# Designing a minibinder against thioredoxin

The target is thioredoxin: MEQLPKMTIDQLKNKIAQGSYVLFFTADWCADCRFIKPAMPEIEAEFADQYQFIKVDRDENLDLCASLDVMGIPSFIVFKDGKEADRFVSKDRKTKQEVEKFLKQVD

The starting binder is: NKYKTLEELIKEAEEIVKKEGSKHAIKIFILKLSHAEEPKDLKDLAKVFKKLGKKLAIKEVEKFADMWPDSESREHAKEVLKILKQ

Predicted structure:
Amino acid sequence: MEQLPKMTIDQLKNKIAQGSYVLFFTADWCADCRFIKPAMPEIEAEFADQYQFIKVDRDENLDLCASLDVMGIPSFIVFKDGKEADRFVSKDRKTKQEVEKFLKQVD
Amino acid sequence: NKYKTLEELIKEAEEIVKKEGSKHAIKIFILKLSHAEEPKDLKDLAKVFKKLGKKLAIKEVEKFADMWPDSESREHAKEVLKILKQ
Repeated sequence: MEQLPKMTIDQLKNKIAQGSYVLFFTADWCADCRFIKPAMPEIEAEFADQYQFIKVDRDENLDLCASLDVMGIPSFIVFKDGKEADRFVSKDRKTKQEVEKFLKQVD
Repeated sequence: NKYKTLEELIKEAEEIVKKEGSKHAIKIFILKLSHAEEPKDLKDLAKVFKKLGKKLAIKEVEKFADMWPDSESREHAKEVLKILKQ
């Protein structure tokens, strides 16, 4: 899974202007993030034909998190051709099955 | 640069306010609550929140504390709220 370098919201929008992406917001200190982390390779492989996955470290990109209103992690936002299609942003830890269900319903 | 002094935090906050406004700056500094390692860090963050807008900061930090299940981040938010409400 590609990790996003530190960048501005405008740079991010240019990077994801074309194609379909899943942004995965995480941090190494986050216990709930460590809970879903082992499942991420399987989830990425399951949806590889539909989405390119990008890992966003919250602490490296605090400005992006604030701009996108991602105040809790782990969180997911789906972009299609530069437009946000849906988000799974909450305070709750997330299971593999919950993430799969979310991604399936986005279309 | 790695700025951890109160002066550097205030400069960062003021720059964010100029670009994005006070609420955006408050959100960024709320996210920094997880970076606190000692009581001085929370006192410094509370001073930044007061400068950004005490009433708005209290409202936003309370909302964050209700949303965040992690006990450490919640405890940091509670401590900052105690300082802000003094």

All structures and outcomes here are computed rather than measured, with each effect judged by comparing predicted interfaces.

## Binder helix 2 and the target surface around Ala66

Does I28K improve, impair or maintain binding? In the starting design, binder Ile28 rests against target Asp63 and Ala66. The swap is predicted to impair binding severely. No reliable bound arrangement emerges, and the starting design remains the running best. Although lysine might seem to suit the nearby aspartate, this spot probably needs compact, nonpolar packing more than a charge.

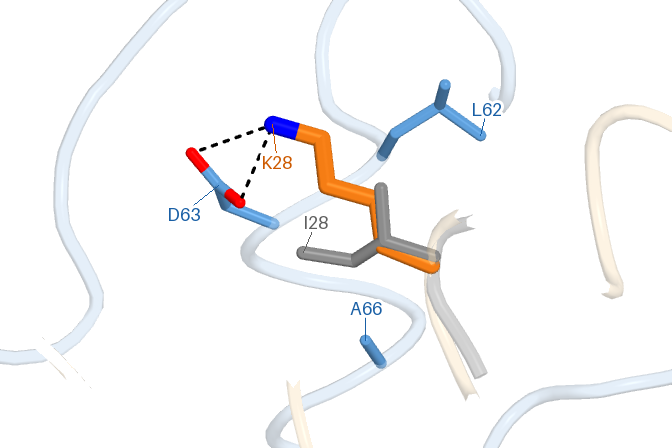
The I28K swap, with the old side chain in gray, the new one in orange, and target Leu62, Asp63 and Ala66 in blue. Each close-up shows one of several predicted models, with close polar atoms joined by dashes; the discussion ignores those that don't recur across predictions.

Are K27W, I30Y, D66W and M67E together good or bad news? Binder Lys27 touches target Ala66 and Met71 and forms a salt bridge with Asp69. Binder Ile30 meets target Met71, binder Met67 grazes target Lys91, and binder Asp66 has no steady partner. Bad news: predicted binding falls sharply, and the variant cannot be placed with confidence. Crowding by aromatic rings and loss of the salt bridge are plausible causes, but no single swap can be blamed.

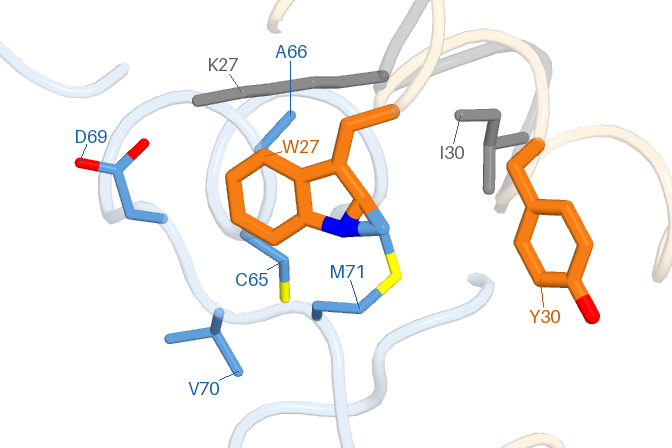
K27W and I30Y, with target Cys65, Ala66, Asp69, Val70 and Met71.

Is binding worse or better with K27A and L31V? Binder Lys27 pairs with target Asp69, while binder Leu31 lies against target Arg58, Leu62 and Met71, its backbone hydrogen-bonded to that arginine. Predicted binding is much worse, with no dependable pose. Both side chains become shorter, which may cost the binder a charge pair and leave a hydrophobic patch underfilled.

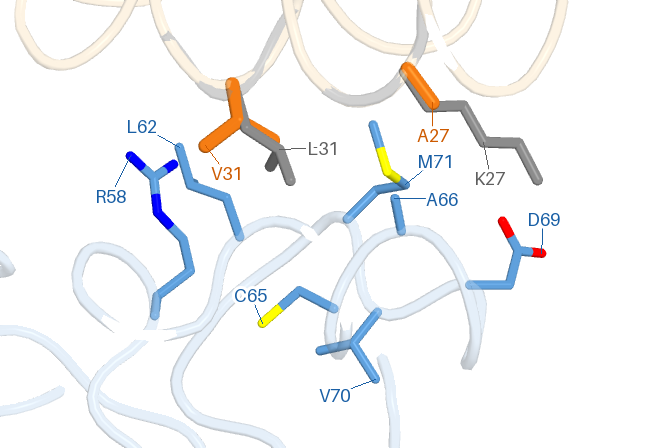
L31V and K27A laid onto the earlier design's pose, with target residues including Arg58, Leu62, Asp69 and Met71.

## The binder's loop and the edges of the interface

What would you estimate for W68E: stronger, weaker or unchanged binding? Binder Trp68 sits in a loop and covers target Met71 and Gly72. Binding is expected to be far weaker, and the pose becomes uncertain. A charged carboxylate is probably a poor cover for a methionine and the backbone beside it. The starting design is still the running best.

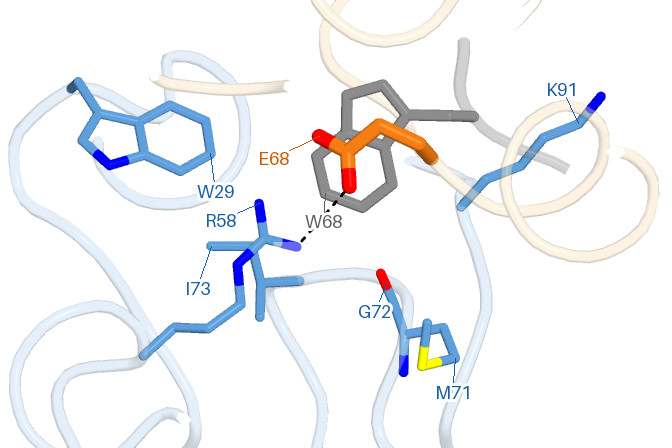
W68E, with target Trp29, Arg58, Met71, Gly72, Ile73 and Lys91.

Do E20H and A65L bring good or bad news? Neither binder Glu20, in helix 1, nor binder Ala65, in helix 4, steadily touches the target. Good news: predicted binding rises greatly, and both swaps enter the running best. The new residues make no steady contact either, but binder Trp68 gains target Val89 and Ser90, and binder Glu72 gains packing with target Trp29. The effect seems indirect, perhaps a shift in how the loop sits, and neither swap can be credited alone.

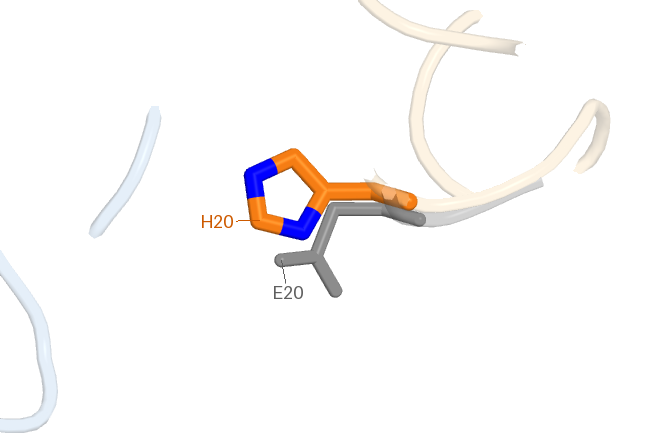
E20H, with no target residue near enough to draw.

Does binding get better or worse with K63T and E72S? Binder Lys63, in helix 4, skims target Asp69. Binder Glu72, in helix 5, leans on target Trp29 and hydrogen-bonds to the backbone of Ala31. Modelled binding gets far worse, so neither swap is kept. Binder Thr63 has no steady contact, Ser72 instead makes a backbone hydrogen bond to target Asp92, and binder Trp68 loses target Ser90. Serine may be too short to maintain the glutamate's hold, though either swap could be responsible.

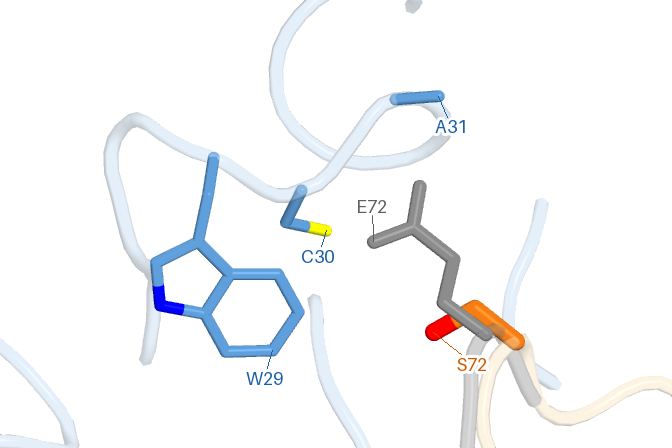
E72S, with target Trp29, Cys30 and Ala31.

Is M67E alone likely to improve, impair or maintain binding? Binder Met67, in helix 4, only brushes target Lys91. The swap is predicted to impair binding and is dropped. The new glutamate finds no steady partner, not even that lysine, so in this setting it probably brings a charge to the interface without compensation.

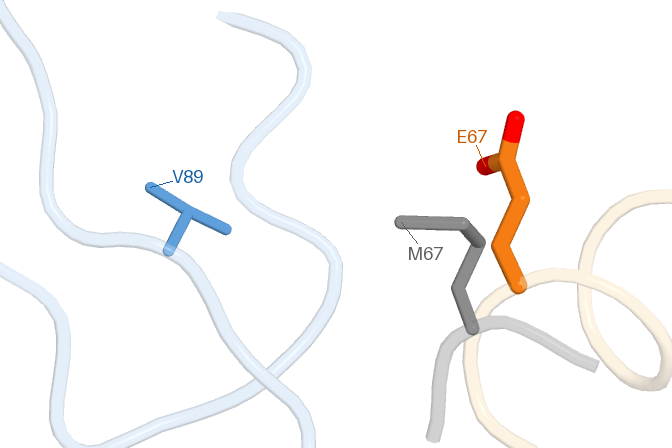
M67E, with target Val89.

What is the news for M67N, W68M, P69Y and E75K together? Binder Trp68 spans target Met71, Gly72, Val89 and Ser90. Binder Pro69 and, faintly, Met67 touch target Lys91, while binder Glu75 has no regular contact. The news is bad: computed binding suffers heavily. Binder Asn67 and Met68 merely graze target Lys91, binder Tyr69 skims target Ser90 and Lys91, and binder Lys75 stays unengaged. Lost loop packing seems to outweigh a new hydrogen bond from binder His35 to target Arg58.

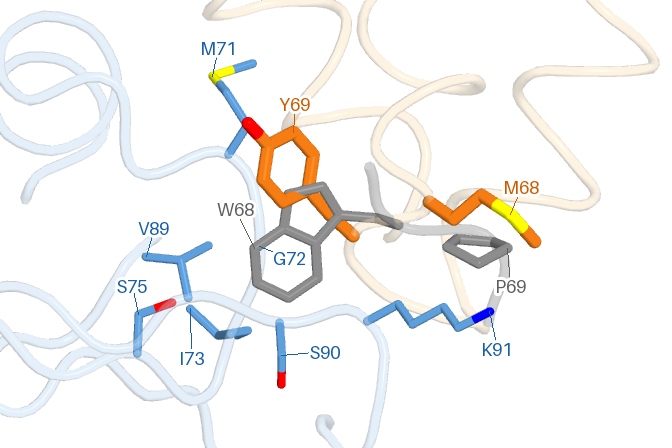
W68M and P69Y, with target residues including Met71, Gly72, Val89, Ser90 and Lys91.

Is binding worse or better with E60Y? Binder Glu60, in helix 4, has no lasting contact with the target. The prediction is far worse, and the running best stands. The tyrosine makes no steady contact either, yet binder Trp68 loses target Ser90 and binder Glu72 loses target Trp29 and Ala31. The contacts do not explain how the swap causes these distant losses.

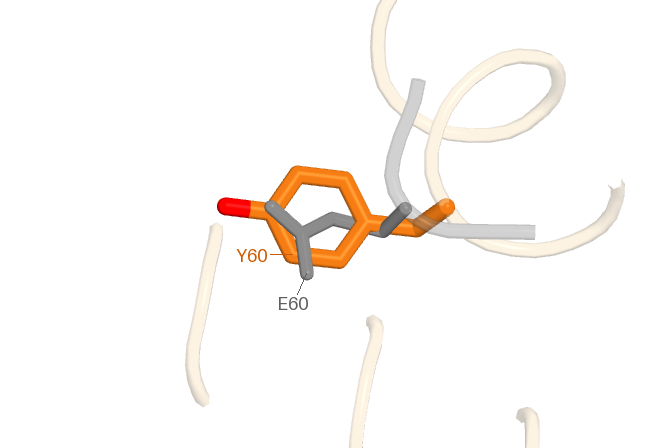
E60Y, with no target residue close enough to show.

## Binder helices 2 and 4, along target Asp63 to Met71

Would H24R with S34R strengthen, weaken or preserve binding? Binder His24 rests on target Ala66 and Ser67, and binder Ser34 touches target Trp29 and hydrogen-bonds to Arg58. The pair weakens predicted binding and is not carried forward. Both arginines keep the old packing, and the first adds a hydrogen bond to target Ser67, but the second lacks the bond to Arg58. Binder Trp68 also leaves target Met71, Gly72 and Val89, suggesting that the longer side chains change how the binder sits.

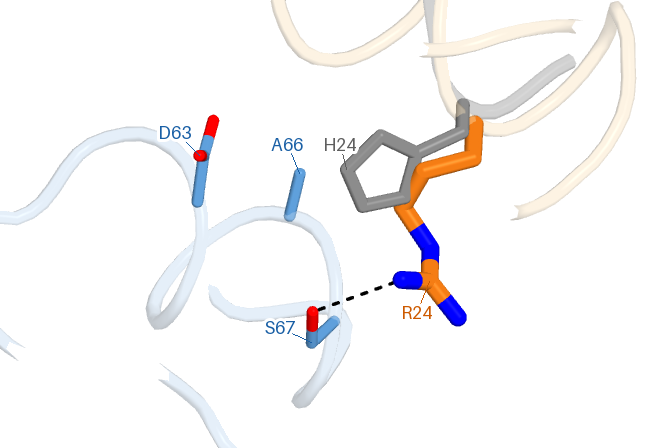
H24R, with target Asp63, Ala66 and Ser67.

Are H24N and I28N welcome or unwelcome news? Binder His24 contacts target Ala66 and Ser67, and binder Ile28 now lies against target Leu62 and Asp63. Unwelcome: expected binding drops steeply, with no trustworthy pose. Small polar amides probably cannot replace this packing. That agrees with I28K, although here the two swaps cannot be separated.

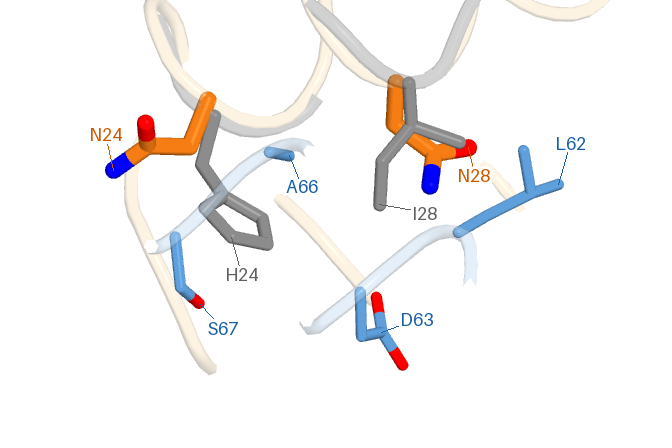
H24N and I28N laid onto the earlier design's pose, with target Leu62, Asp63, Ala66 and Ser67.

Is binding better or worse with I30V, F49L, E60Y and M67E combined? Binder Ile30 touches target Met71, binder Met67 just reaches target Lys91, and binder Phe49 and Glu60 have no steady partners. Predicted binding is better, and all four swaps join the running best.

Binder Val30, Tyr60 and Glu67 now gather around target Met71, while binder Leu49 has no steady contact. Binder Glu67 also touches target Val89 and hydrogen-bonds to the backbone of Met71 and Gly72, and binder Trp68 gives up target Val89 and Ser90. E60Y and M67E each lower predicted binding alone, so their value appears to depend on context. Perhaps the combination seats helix 4 where both can reach the target.

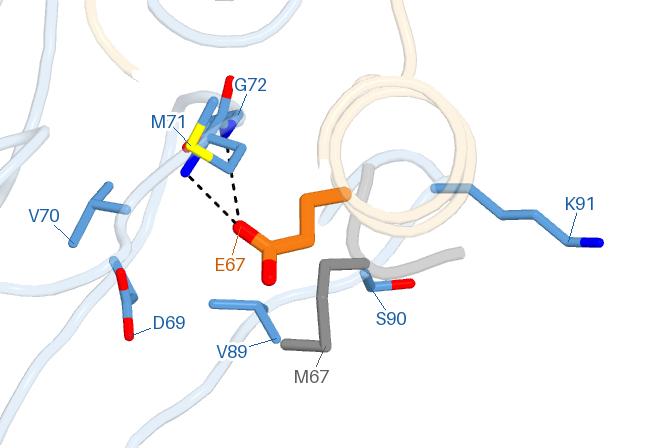
M67E, with the old binder laid onto the new pose and target residues including Met71, Gly72 and Val89.

Does K27Y improve, impair or maintain binding? Binder Lys27 lies on target Ala66, hydrogen-bonds to its backbone and forms a salt bridge with target Asp69. The swap is predicted to impair binding greatly, leaving no convincing pose. Tyrosine lacks the positive charge, as do tryptophan and alanine in the earlier variants, which suggests that lysine's slender stem and charged tip suit this site.

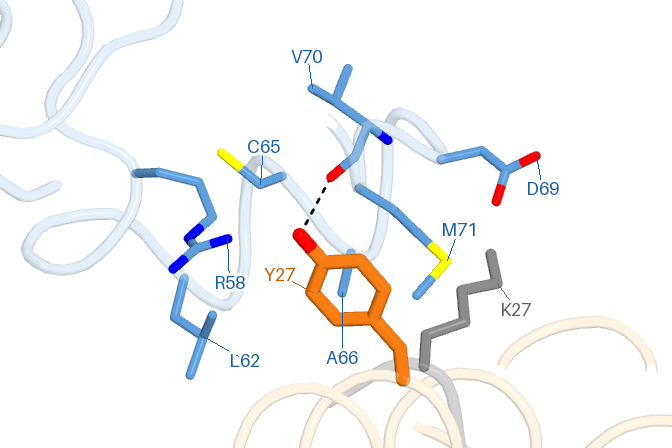
K27Y, with target residues including Ala66, Asp69 and Met71.

Is the set I28L, Y60V, K63F and W68E good or bad news? Binder Ile28 meets target Leu62 and Ala66, and binder Tyr60 meets target Met71. Binder Lys63 touches target Asp69 and Met71, near the like charge of Arg87. Binder Trp68 now contacts target Trp29, Arg58, Met71, Gly72 and Ile73. Bad news: modelled binding plunges, and the binder's placement is unresolved. W68E is a suspect, given its earlier result alone, but the other swaps may contribute.

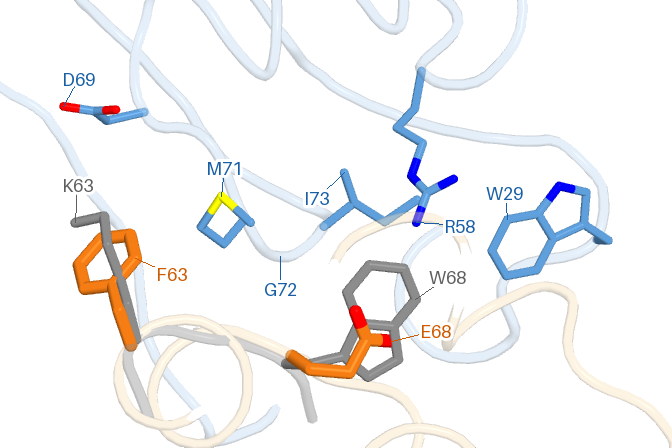
W68E and K63F laid onto the earlier design's pose, with target Trp29, Arg58, Asp69, Met71, Gly72 and Ile73.

## The target surface between Arg58 and Ile73

Would you expect W68M alone to raise, lower or maintain binding? Binder Trp68 reaches from target Trp29 and Arg58 to Met71, Gly72 and Ile73. The swap raises predicted binding and enters the running best. Binder Met68 touches only target Gly72 and Ile73. Elsewhere, binder His35 gains a hydrogen bond to target Arg58 and binder Asp70 meets target Trp29, though some contacts disappear, including the bond from binder Glu67 to target Gly72.

A flexible, nonpolar side chain may let its neighbours settle more comfortably. The same swap appears in an earlier, much poorer variant, so its surroundings probably matter.

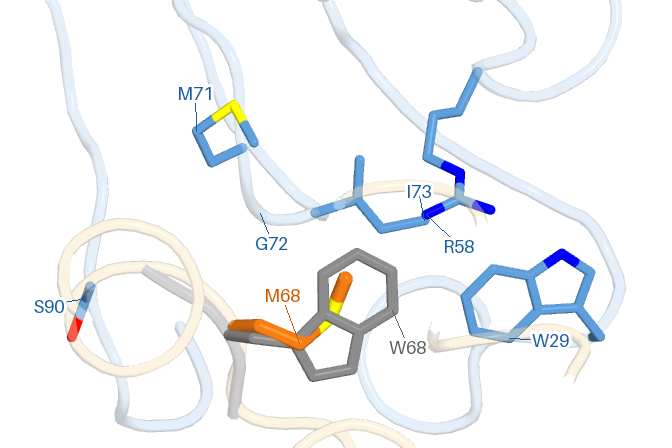
W68M, with target Trp29, Arg58, Met71, Gly72, Ile73 and Ser90.

Is L31Q likely to improve, impair or maintain binding? Binder Leu31 nestles among target Arg58, Leu62 and Met71, with a backbone hydrogen bond to the arginine. Predicted binding is badly impaired, so leucine stays. Glutamine keeps those contacts and even adds hydrogen bonds to target Arg58 and the backbone of Val70 and Met71. Burying a polar amide in this largely hydrophobic spot probably costs more than the bonds repay.

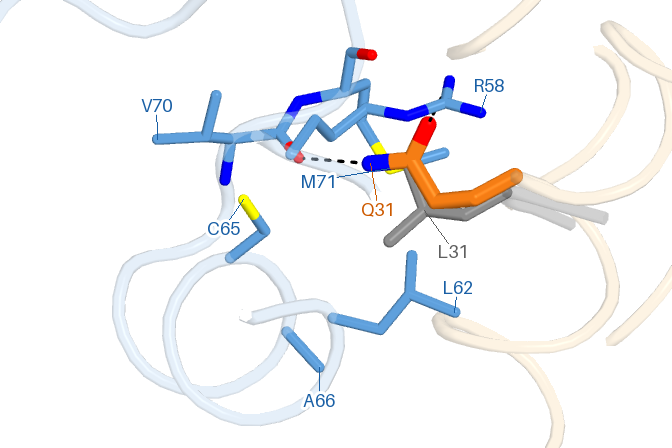
L31Q, with target Arg58, Leu62, Cys65, Ala66, Val70 and Met71.

## The whole interface

The best design overall carries E20H, I30V, F49L, E60Y, A65L, M67E and W68M. Its interface is modelled with confidence, and it is predicted to bind far better than the starting design.

Its sequence is: NKYKTLEELIKEAEEIVKKHGSKHAIKIFVLKLSHAEEPKDLKDLAKVLKKLGKKLAIKYVEKFLDEMPDSESREHAKEVLKILKQ

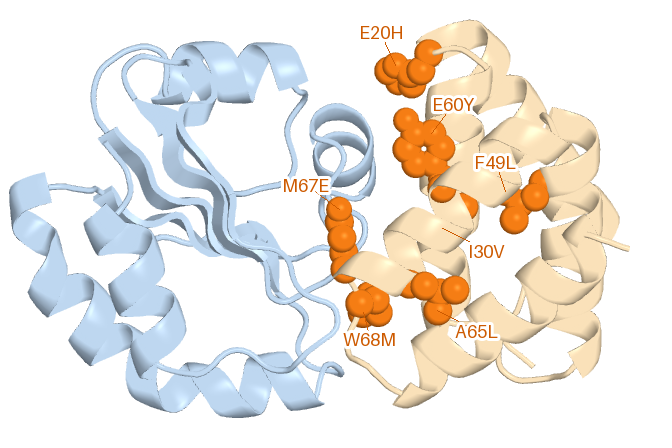
The final complex, with the target in pale blue, the binder in pale orange and side chains that differ from the start as orange spheres.

On binder helix 2, the predictions favor a lysine at position 27 to pair with target Asp69, and aliphatic side chains at binder positions 28 and 31 to cover target Leu62, Ala66 and Met71. Binder His24, Ser34 and His35 flank this core with hydrogen bonds to target Asp63, Arg58 and Asp59.

They also favor surrounding target Met71 with binder Val30, Tyr60, Lys63, Phe64 and Glu67, although the tyrosine and glutamate are favored only as part of a combination. Binder position 68 does best with a nonpolar side chain against target Gly72 and Ile73, with methionine preferred in the final setting.

The predictions argue against replacing binder Lys27 with an aromatic residue, putting polar or charged groups at binder positions 28 and 31, or placing glutamate at 68. At the centre of this interface, they favor well-fitted hydrophobic packing over extra hydrogen bonds.